The target is ribosomal RNA small subunit methyltransferase G from Parenemella sanctibonifatiensis.

Target sequence: MSEPVQPAGLGESEARSRVLATAGEHAELLEAYASVLVDRGIEWGLIGPREGGRIWERHLLNCAGLAELVSPDARVGDVGSGAGLPGLVLAIQRPDVTVVLIESLLRRTTFLQGVVDELGLANVEVVRSRAEDLPADQAGFHVVTCRAVAGLDKLLTWCLPLLSPTGELLALKGERARGELAVCASWLRQEGWAGDVVPALVAGEDVTSIVRIRSAR

Starting minibinder sequence: DSFDWDSPEEFLNALEEAIEDGVDSPAERERAIRIFMRILRFTRAQAEDFFNRAVDAILKITMKGGMAGKLARYFREIGRSEEELYRLIREAQ

The two are predicted to dock like this:
Amino acid sequence: MSEPVQPAGLGESEARSRVLATAGEHAELLEAYASVLVDRGIEWGLIGPREGGRIWERHLLNCAGLAELVSPDARVGDVGSGAGLPGLVLAIQRPDVTVVLIESLLRRTTFLQGVVDELGLANVEVVRSRAEDLPADQAGFHVVTCRAVAGLDKLLTWCLPLLSPTGELLALKGERARGELAVCASWLRQEGWAGDVVPALVAGEDVTSIVRIRSAR
Amino acid sequence: DSFDWDSPEEFLNALEEAIEDGVDSPAERERAIRIFMRILRFTRAQAEDFFNRAVDAILKITMKGGMAGKLARYFREIGRSEEELYRLIREAQ
């Protein structure tokens, strides 16, 4: 009976309000992107069919706090971008950042390019490639980010080689962040990496946790 | 070969990638066929049939319902359920 209550979700309306607050004058672009996710994203199988009524709560809210962790004018790689999460949210919030969306599937890169064209996002490039196959002259990112479908150990193999010498990985992991980081801790130390968990804040509220990996030097 | 995933979504993505690789590569086509047979328990005829249908859908650029939808429909066509599809994906992890 007295089991600890899991935090209830914010609800779609509140999540929407918080996410839109992060975009200032670009809020209309976020609305347009959310509309595409609900319509074309579901139709093309990039968003689950039951997720349309929770697009802000389930997808956009968790992505919206990344922008505060990204340095001005950074070049950011979004590995396994899928429907553009988190990369397109970041690109809309931060026109000063260059975002490279990295996806291997034709269906997904076609979707991503369509969104970029329709929204007029001048700071986004779509690259069809596996992360491990990305040409070296297209890597060297200040930040690599991903919304993790895979375990952290696989993300490290894909993402760390893409970093500039001073770059960092920001992996959106949520409640799994500390546990997954702990599993990788020995390897990270041995290979010269430092990792920690940082909160992603949306409108000043802690929404999710991000695993941050950077050179230990 | 090595076909590793942490969730059904990750499996479906990797499967679509394997199909795309097999469009112009007989070796990669055979790899995808073996994945269908081993993990989804298709007969070879079913695996080849599904592969050809999936390639056609991919080459049209848009795939209504995504790979998940196409597999679920194909399972139903051959007398199997969507529940079994996801069970097989999780059991083979």

Every structure and binding outcome described here is computed, not measured.

The binder's Asn13 hydrogen-bonds to target Arg108, and its Met67 grazes target Arg107. Are Asn13→Val and Met67→Gly together likely to make the binder stickier?

Prediction: No, likely far less sticky, with no reliable bound arrangement. Valine cannot make the side-chain hydrogen bond, and glycine may loosen the binder's fourth helix. Either or both could be responsible.

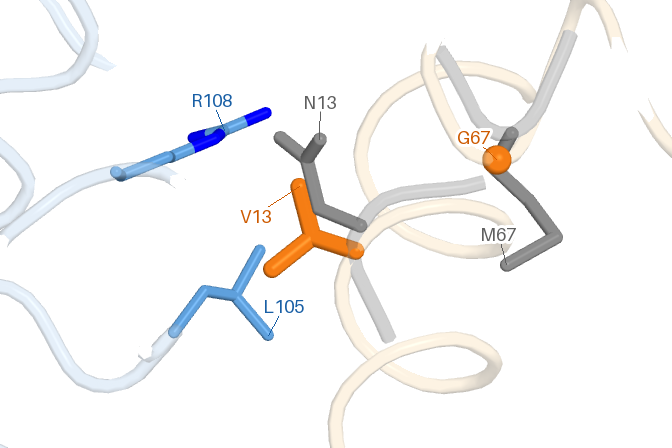
Asn13→Val and Met67→Gly, with old side chains in gray, new ones in orange, and target Leu105 and Arg108 in blue. These views use one predicted model apiece and draw its polar contacts as dashes; some don't hold up in repeat predictions, and the text doesn't count them.

Ile61, in a binder loop, rests against target Thr110. Where is the Ile61→Pro mutant expected to stand relative to the starting design?

Prediction: Far behind, and its placement on the target is uncertain. Proline's ring restricts the backbone, which may force the loop out of a useful shape.

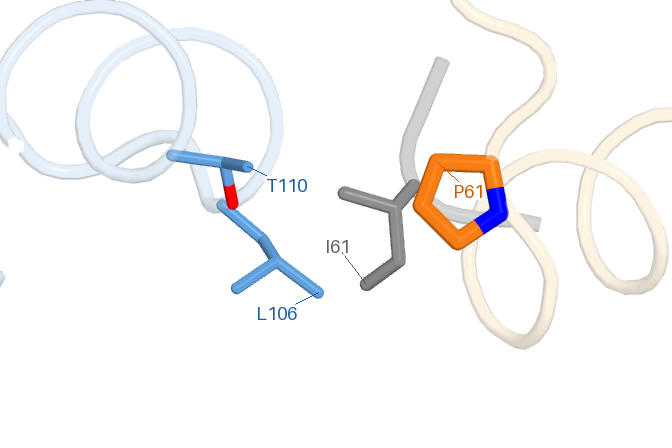
Ile61→Pro, with target Leu106 and Thr110.

Glu20, in the binder's first helix, lies against target Leu105 and Leu106, hydrogen-bonds to the latter's backbone and forms a salt bridge with target Arg128. Does Glu20→Tyr strengthen modelled binding?

Prediction: No, binding gets much weaker, and no convincing complex forms. A bulky, neutral ring gives up the salt bridge and probably fits this spot poorly.

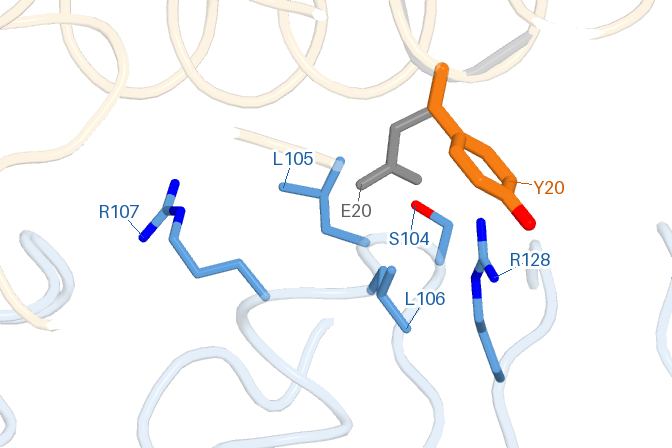
Glu20→Tyr overlaid on the earlier pose, with target Leu105, Leu106 and Arg128.

Would Glu20→Asp, which shortens that same acid beside target Leu105, Leu106 and Arg128, hurt the binder's predicted grip?

Prediction: No, it would improve it, and this mutant becomes the best design so far. Asp20 keeps the hydrogen bond and salt bridge but no longer leans on the leucines. Binder Ile58 now meets target Leu106, while binder Asp21 loses its salt bridge to target Arg130. The shorter acid may let the binder settle more snugly around target Leu106.

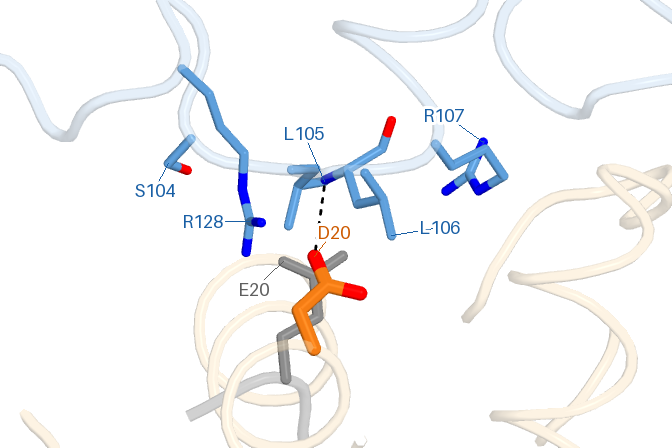
Glu20→Asp, with target Leu105, Leu106 and Arg128.

With Asp20 in place, binder Ile61 touches target Trp44 and Thr110, and its backbone hydrogen-bonds to that tryptophan. If Ile61→Pro is introduced here, is binding predicted to drop?

Prediction: Yes, steeply, leaving no dependable pose. Proline is rigid and lacks a backbone amide hydrogen, so it may disturb how the loop meets target Trp44.

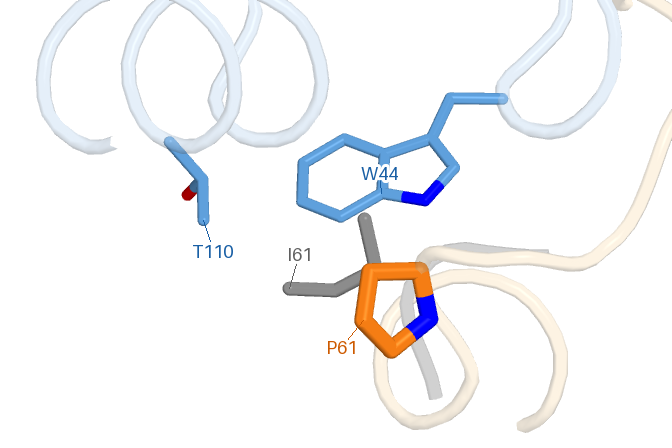
Ile61→Pro overlaid on the earlier pose, with target Trp44 and Thr110.

Glu16, in the binder's first helix, lies along target Leu105 and pairs with target Arg107. How would you characterise the computed effect of Glu16→Ile?

Prediction: Strongly unfavourable, and the binder cannot be placed with confidence. Isoleucine could in principle still touch a leucine, so the missing negative charge seems the likelier cause.

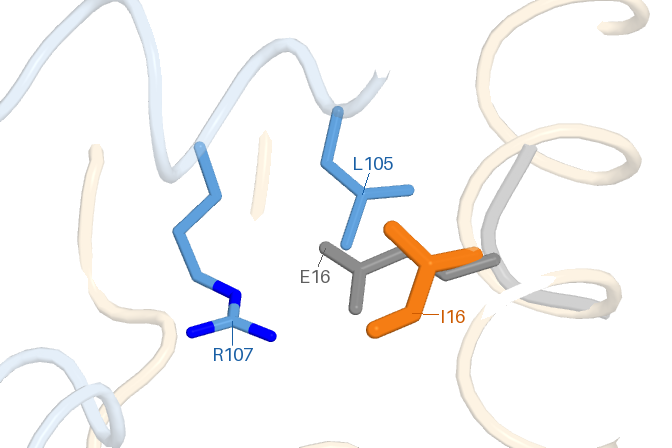
Glu16→Ile overlaid on the earlier pose, with target Leu105 and Arg107.

Met67, in the binder's fourth helix, only brushes target Arg107. Is Met67→Asn likely to make the binder stickier?

Prediction: No, likely much less sticky, with no well-defined complex. So faint a contact does not explain the loss. Methionine may support the binder's own fold in a way that asparagine and glycine, both poor helix formers, cannot.

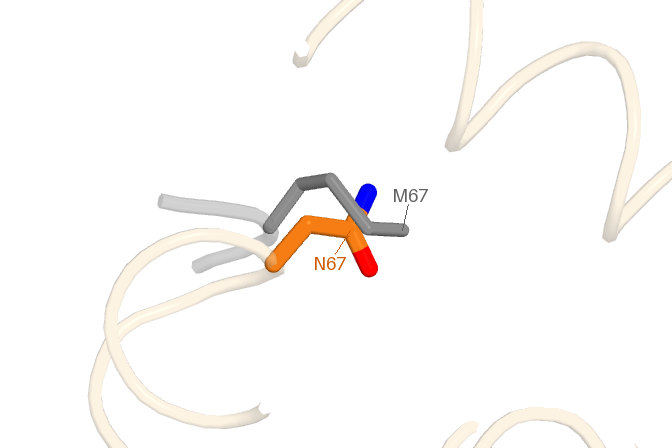
Met67→Asn, with no target residue near enough to draw.

Glu10, in the binder's first helix, forms a salt bridge with target Lys154. Where is the Glu10→Lys mutant expected to stand relative to the best design so far?

Prediction: Far behind, without a trustworthy binding position. Reversing the charge probably turns attraction to the target's lysine into repulsion.

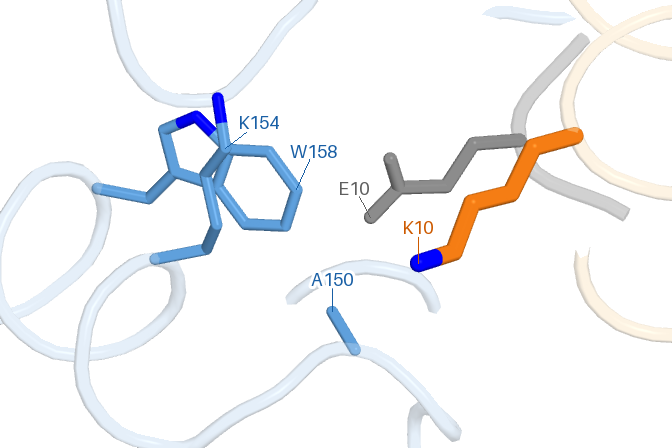
Glu10→Lys, with target Ala150, Lys154 and Trp158.

One turn along that helix, binder Asn13 hydrogen-bonds to target Arg108. Does Asn13→Asp strengthen modelled binding?

Prediction: Yes, it strengthens binding, and Asp13 is carried forward with Asp20. The hydrogen bond becomes a salt bridge, and binder Glu17 shifts its packing from target Ser104 to target Arg130. Aspartate adds a charge with little change in shape, which plausibly suits the arginine better than either a neutral amide or valine.

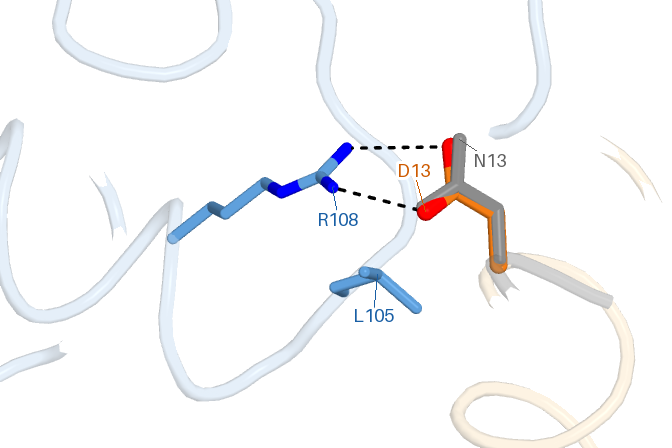
Asn13→Asp, with target Leu105 and Arg108.

Neither Val23, in a binder loop, nor Lys70, in its fourth helix, has lasting contact with the target. Would Val23→Pro with Lys70→Phe hurt the predicted grip?

Prediction: No, it would improve it, and both mutations are kept. The new residues also stay off the target. Elsewhere, binder Asp20 gains packing against target Leu106, binder Asp6 loses its packing against target Lys154, and binder Met63 loses a backbone hydrogen bond to target Gly45. These shifts offer no clear explanation, and neither mutation can be credited alone.

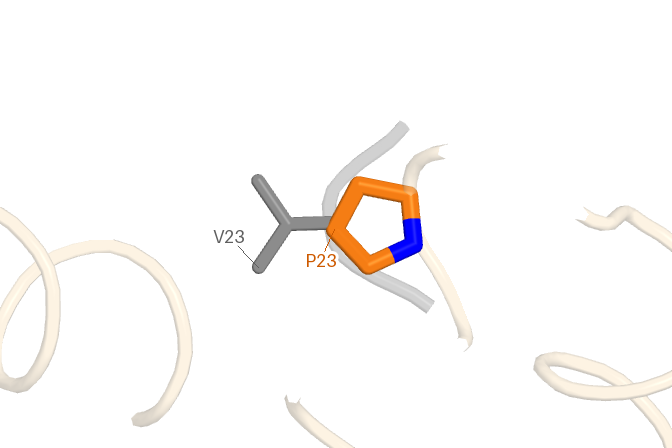
Val23→Pro, with no target residue near enough to draw.

Binder Asp20 engages target Leu106 and Arg128, while Glu83, in the binder's fifth helix, has no regular partner on the target. Assume Asp20→Glu and Glu83→Ala are introduced. Is binding predicted to drop?

Prediction: Yes, it is predicted to drop, so neither is kept. Glu20 retains the aspartate's contacts and also reaches target Leu105, Ala83 stays clear of the target, and binder Met63 comes away from target Arg107. The result fits the earlier preference for the shorter acid, though Ala83 may contribute.

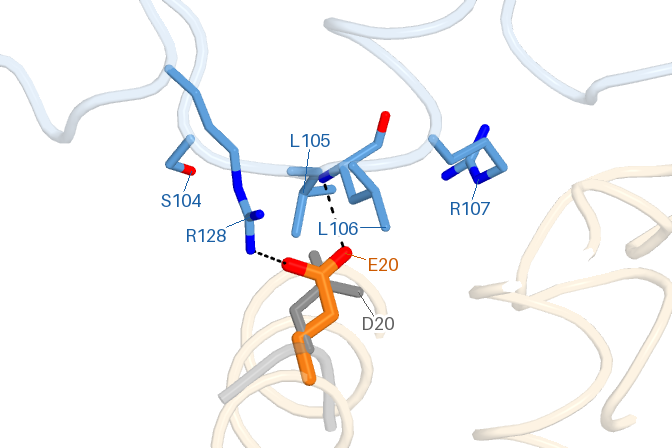
Asp20→Glu, with target Leu105, Leu106 and Arg128.

In the binder's third helix, Ile58 sits against target Leu106, which binder Leu59 just skims. What is the computed effect of Ile58→Val with Leu59→Ile?

Prediction: Unfavourable, as binding suffers. Val58 still meets the leucine, but Ile59 loses touch with the target. Binder Asp13 picks up target Leu105, while binder Met63 slips off target Arg107. Less bulk at position 58 or different branching at 59 may shift the helix and the loop after it.

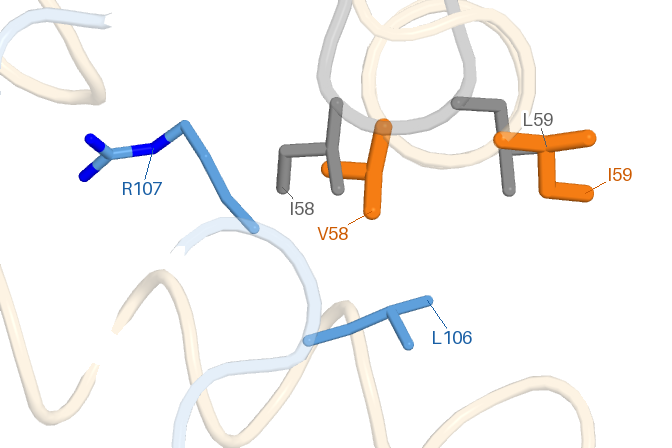
Ile58→Val and Leu59→Ile, with target Leu106 and Arg107.

In the best design so far, binder Ile61 still rests on target Trp44 and Thr110. Is Ile61→Pro likely to make this version stickier?

Prediction: No, likely far less sticky. Pro61 makes only glancing contact with target Glu43. The backbones of binder Ile58 and Lys60 gain hydrogen bonds to target Arg107, and binder Asp6 meets target Lys154. However, that arginine loses its salt bridge to binder Glu16, and binder Ile58 leaves target Leu106. Proline appears to rearrange this region at the expense of more valuable contacts.

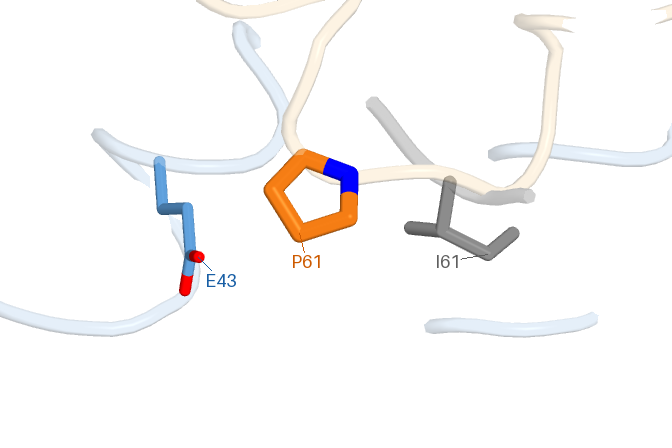
Ile61→Pro, with the old binder overlaid on the new pose beside target Glu43.

In the binder's first helix, Glu16 contacts target Leu105 and Arg107, and Asp21 now pairs with target Arg128. Where is a mutant with Glu16→Pro and Asp21→Leu expected to stand against the best design so far?

Prediction: Far behind, with no credible docked structure. Both positions lose an acid that faces an arginine, and proline may also kink the helix. Their separate costs are unknown.

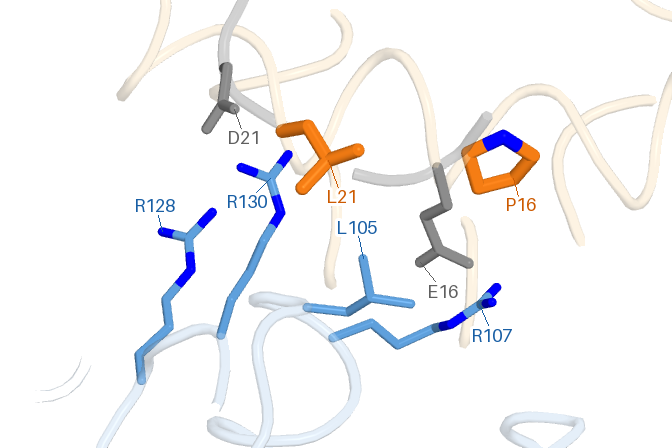
Glu16→Pro and Asp21→Leu, with target Leu105, Arg107, Arg128 and Arg130.

Target Lys154 is lightly touched by Asp4, in a binder loop, and forms a salt bridge with binder Glu10. Do Asp4→Thr and Glu10→His strengthen modelled binding?

Prediction: No, binding gets weaker. Neither new residue holds on to the target, although binder Glu17 regains contact with target Ser104. Together with the Glu10→Lys result, this suggests that the target's lysine favours negative charge nearby.

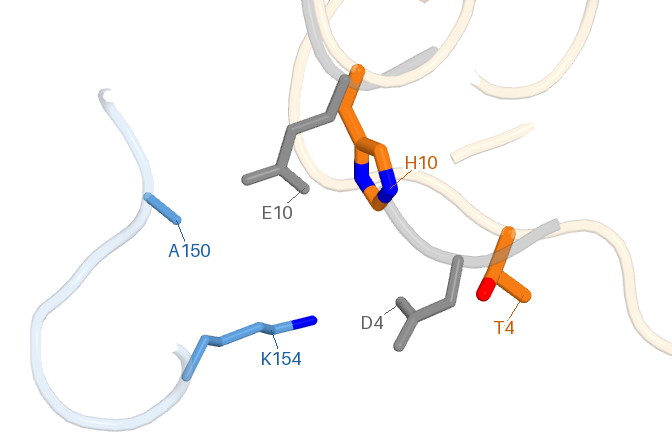
Asp4→Thr and Glu10→His, with target Ala150 and Lys154.

Leu12, in the binder's first helix, makes no persistent target contact, while binder Ile61 lies against target Trp44 and Thr110. Would Leu12→Phe with Ile61→Gly hurt the predicted grip?

Prediction: No, it would improve it, and both join the best design so far. Phe12 stays off the interface, and Gly61 merely grazes target Glu43 and Trp44. Yet binder Met63 gains backbone-to-backbone hydrogen bonds with target Glu43 and Gly45, and binder Ile58 gains contact with target Arg107. Glycine's flexibility may let the loop align with the target's backbone where proline hinders it, though Phe12 could also help through the binder's fold.

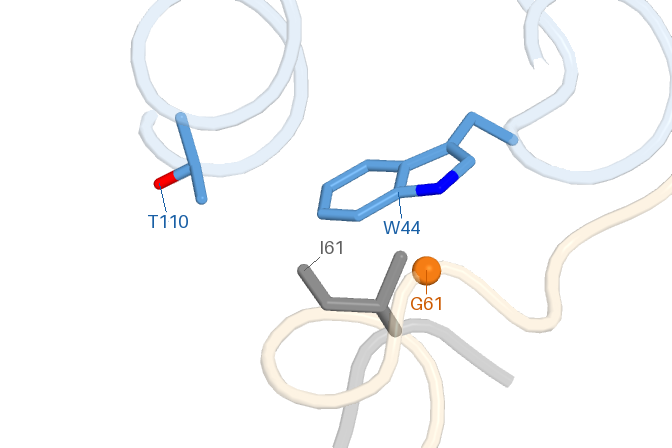
Ile61→Gly, with target Trp44 and Thr110.

Lys64, in the same binder loop, lies against target Ile42 and Pro49 and shares a backbone hydrogen bond with target Glu43. If Lys64→Pro is introduced, is binding predicted to drop?

Prediction: No, it is predicted to stay roughly level, and Lys64 is retained. Pro64 only brushes target Ile42, Glu43 and Gly45. The contacts do not explain this tolerance, but perhaps the loop already has a shape that accepts proline here.

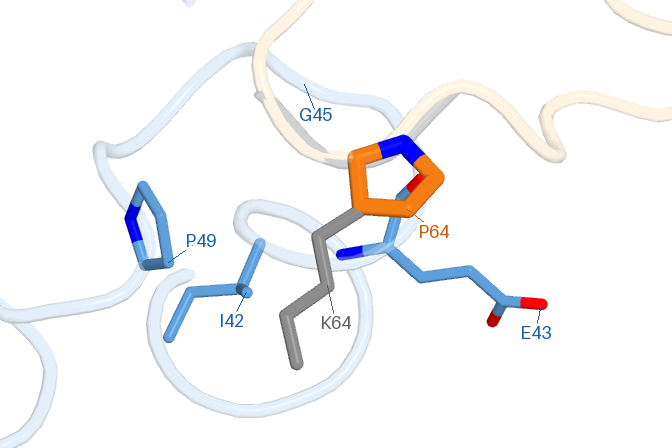
Lys64→Pro, with target Ile42, Glu43, Gly45 and Pro49.

Glu9, in the binder's first helix, has no consistent contact with the target. How would you characterise the computed effect of Glu9→Asp?

Prediction: Neutral, with binding about the same, so Glu9 stays. Asp9 finds no stable partner on the target either, and shortening an unengaged acid probably matters little.

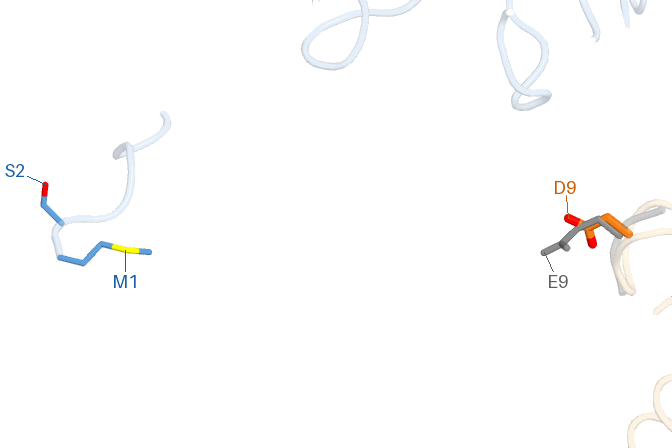
Glu9→Asp, with target Met1 and Ser2.

The best design overall carries Leu12→Phe, Asn13→Asp, Glu20→Asp, Val23→Pro, Ile61→Gly and Lys70→Phe. It is predicted to bind far better than the starting design, with a confidently modelled interface.

Final sequence: DSFDWDSPEEFFDALEEAIDDGPDSPAERERAIRIFMRILRFTRAQAEDFFNRAVDAILKGTMKGGMAGFLARYFREIGRSEEELYRLIREAQ

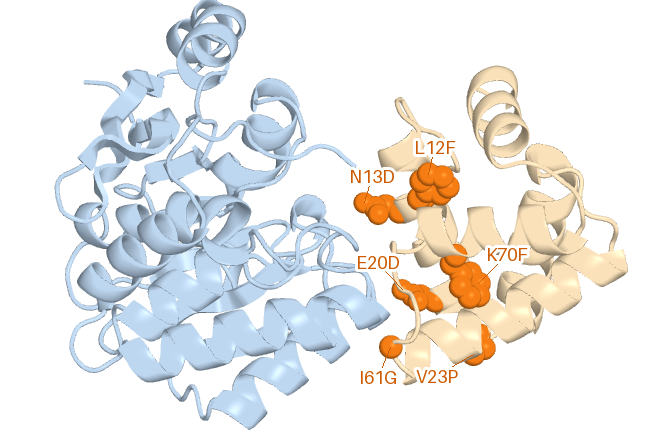
The whole final complex, with the target in pale blue, the binder in pale orange and side chains that differ from the start as orange spheres.

What does this target want from a binder?

The predictions favour an acidic face along the binder's first helix and the loop before it. Binder Asp6 and Glu10 pair with target Lys154, while binder Asp13, Glu16, Glu17 and Asp20 pair with target Arg108, Arg107, Arg130 and Arg128, respectively. Single mutations support aspartate over asparagine at position 13, and over glutamate at position 20, where it also hydrogen-bonds to the backbone of target Leu106.

Beside these charges, the favoured design sets hydrophobic Ile58 against target Leu106 and Arg107. Its loop residues Met63 and Lys64 bond to the target's backbone around Glu43 and Gly45, although position 64 tolerates proline. Binder Gly61 with Phe12, and Pro23 with Phe70, are supported only as pairs.

The predictions argue against removing or reversing the acids at binder positions 10, 16 and 20, placing proline at 61, trading Ile58 and Leu59 together for valine and isoleucine, or replacing Met67 with a small, helix-weakening residue.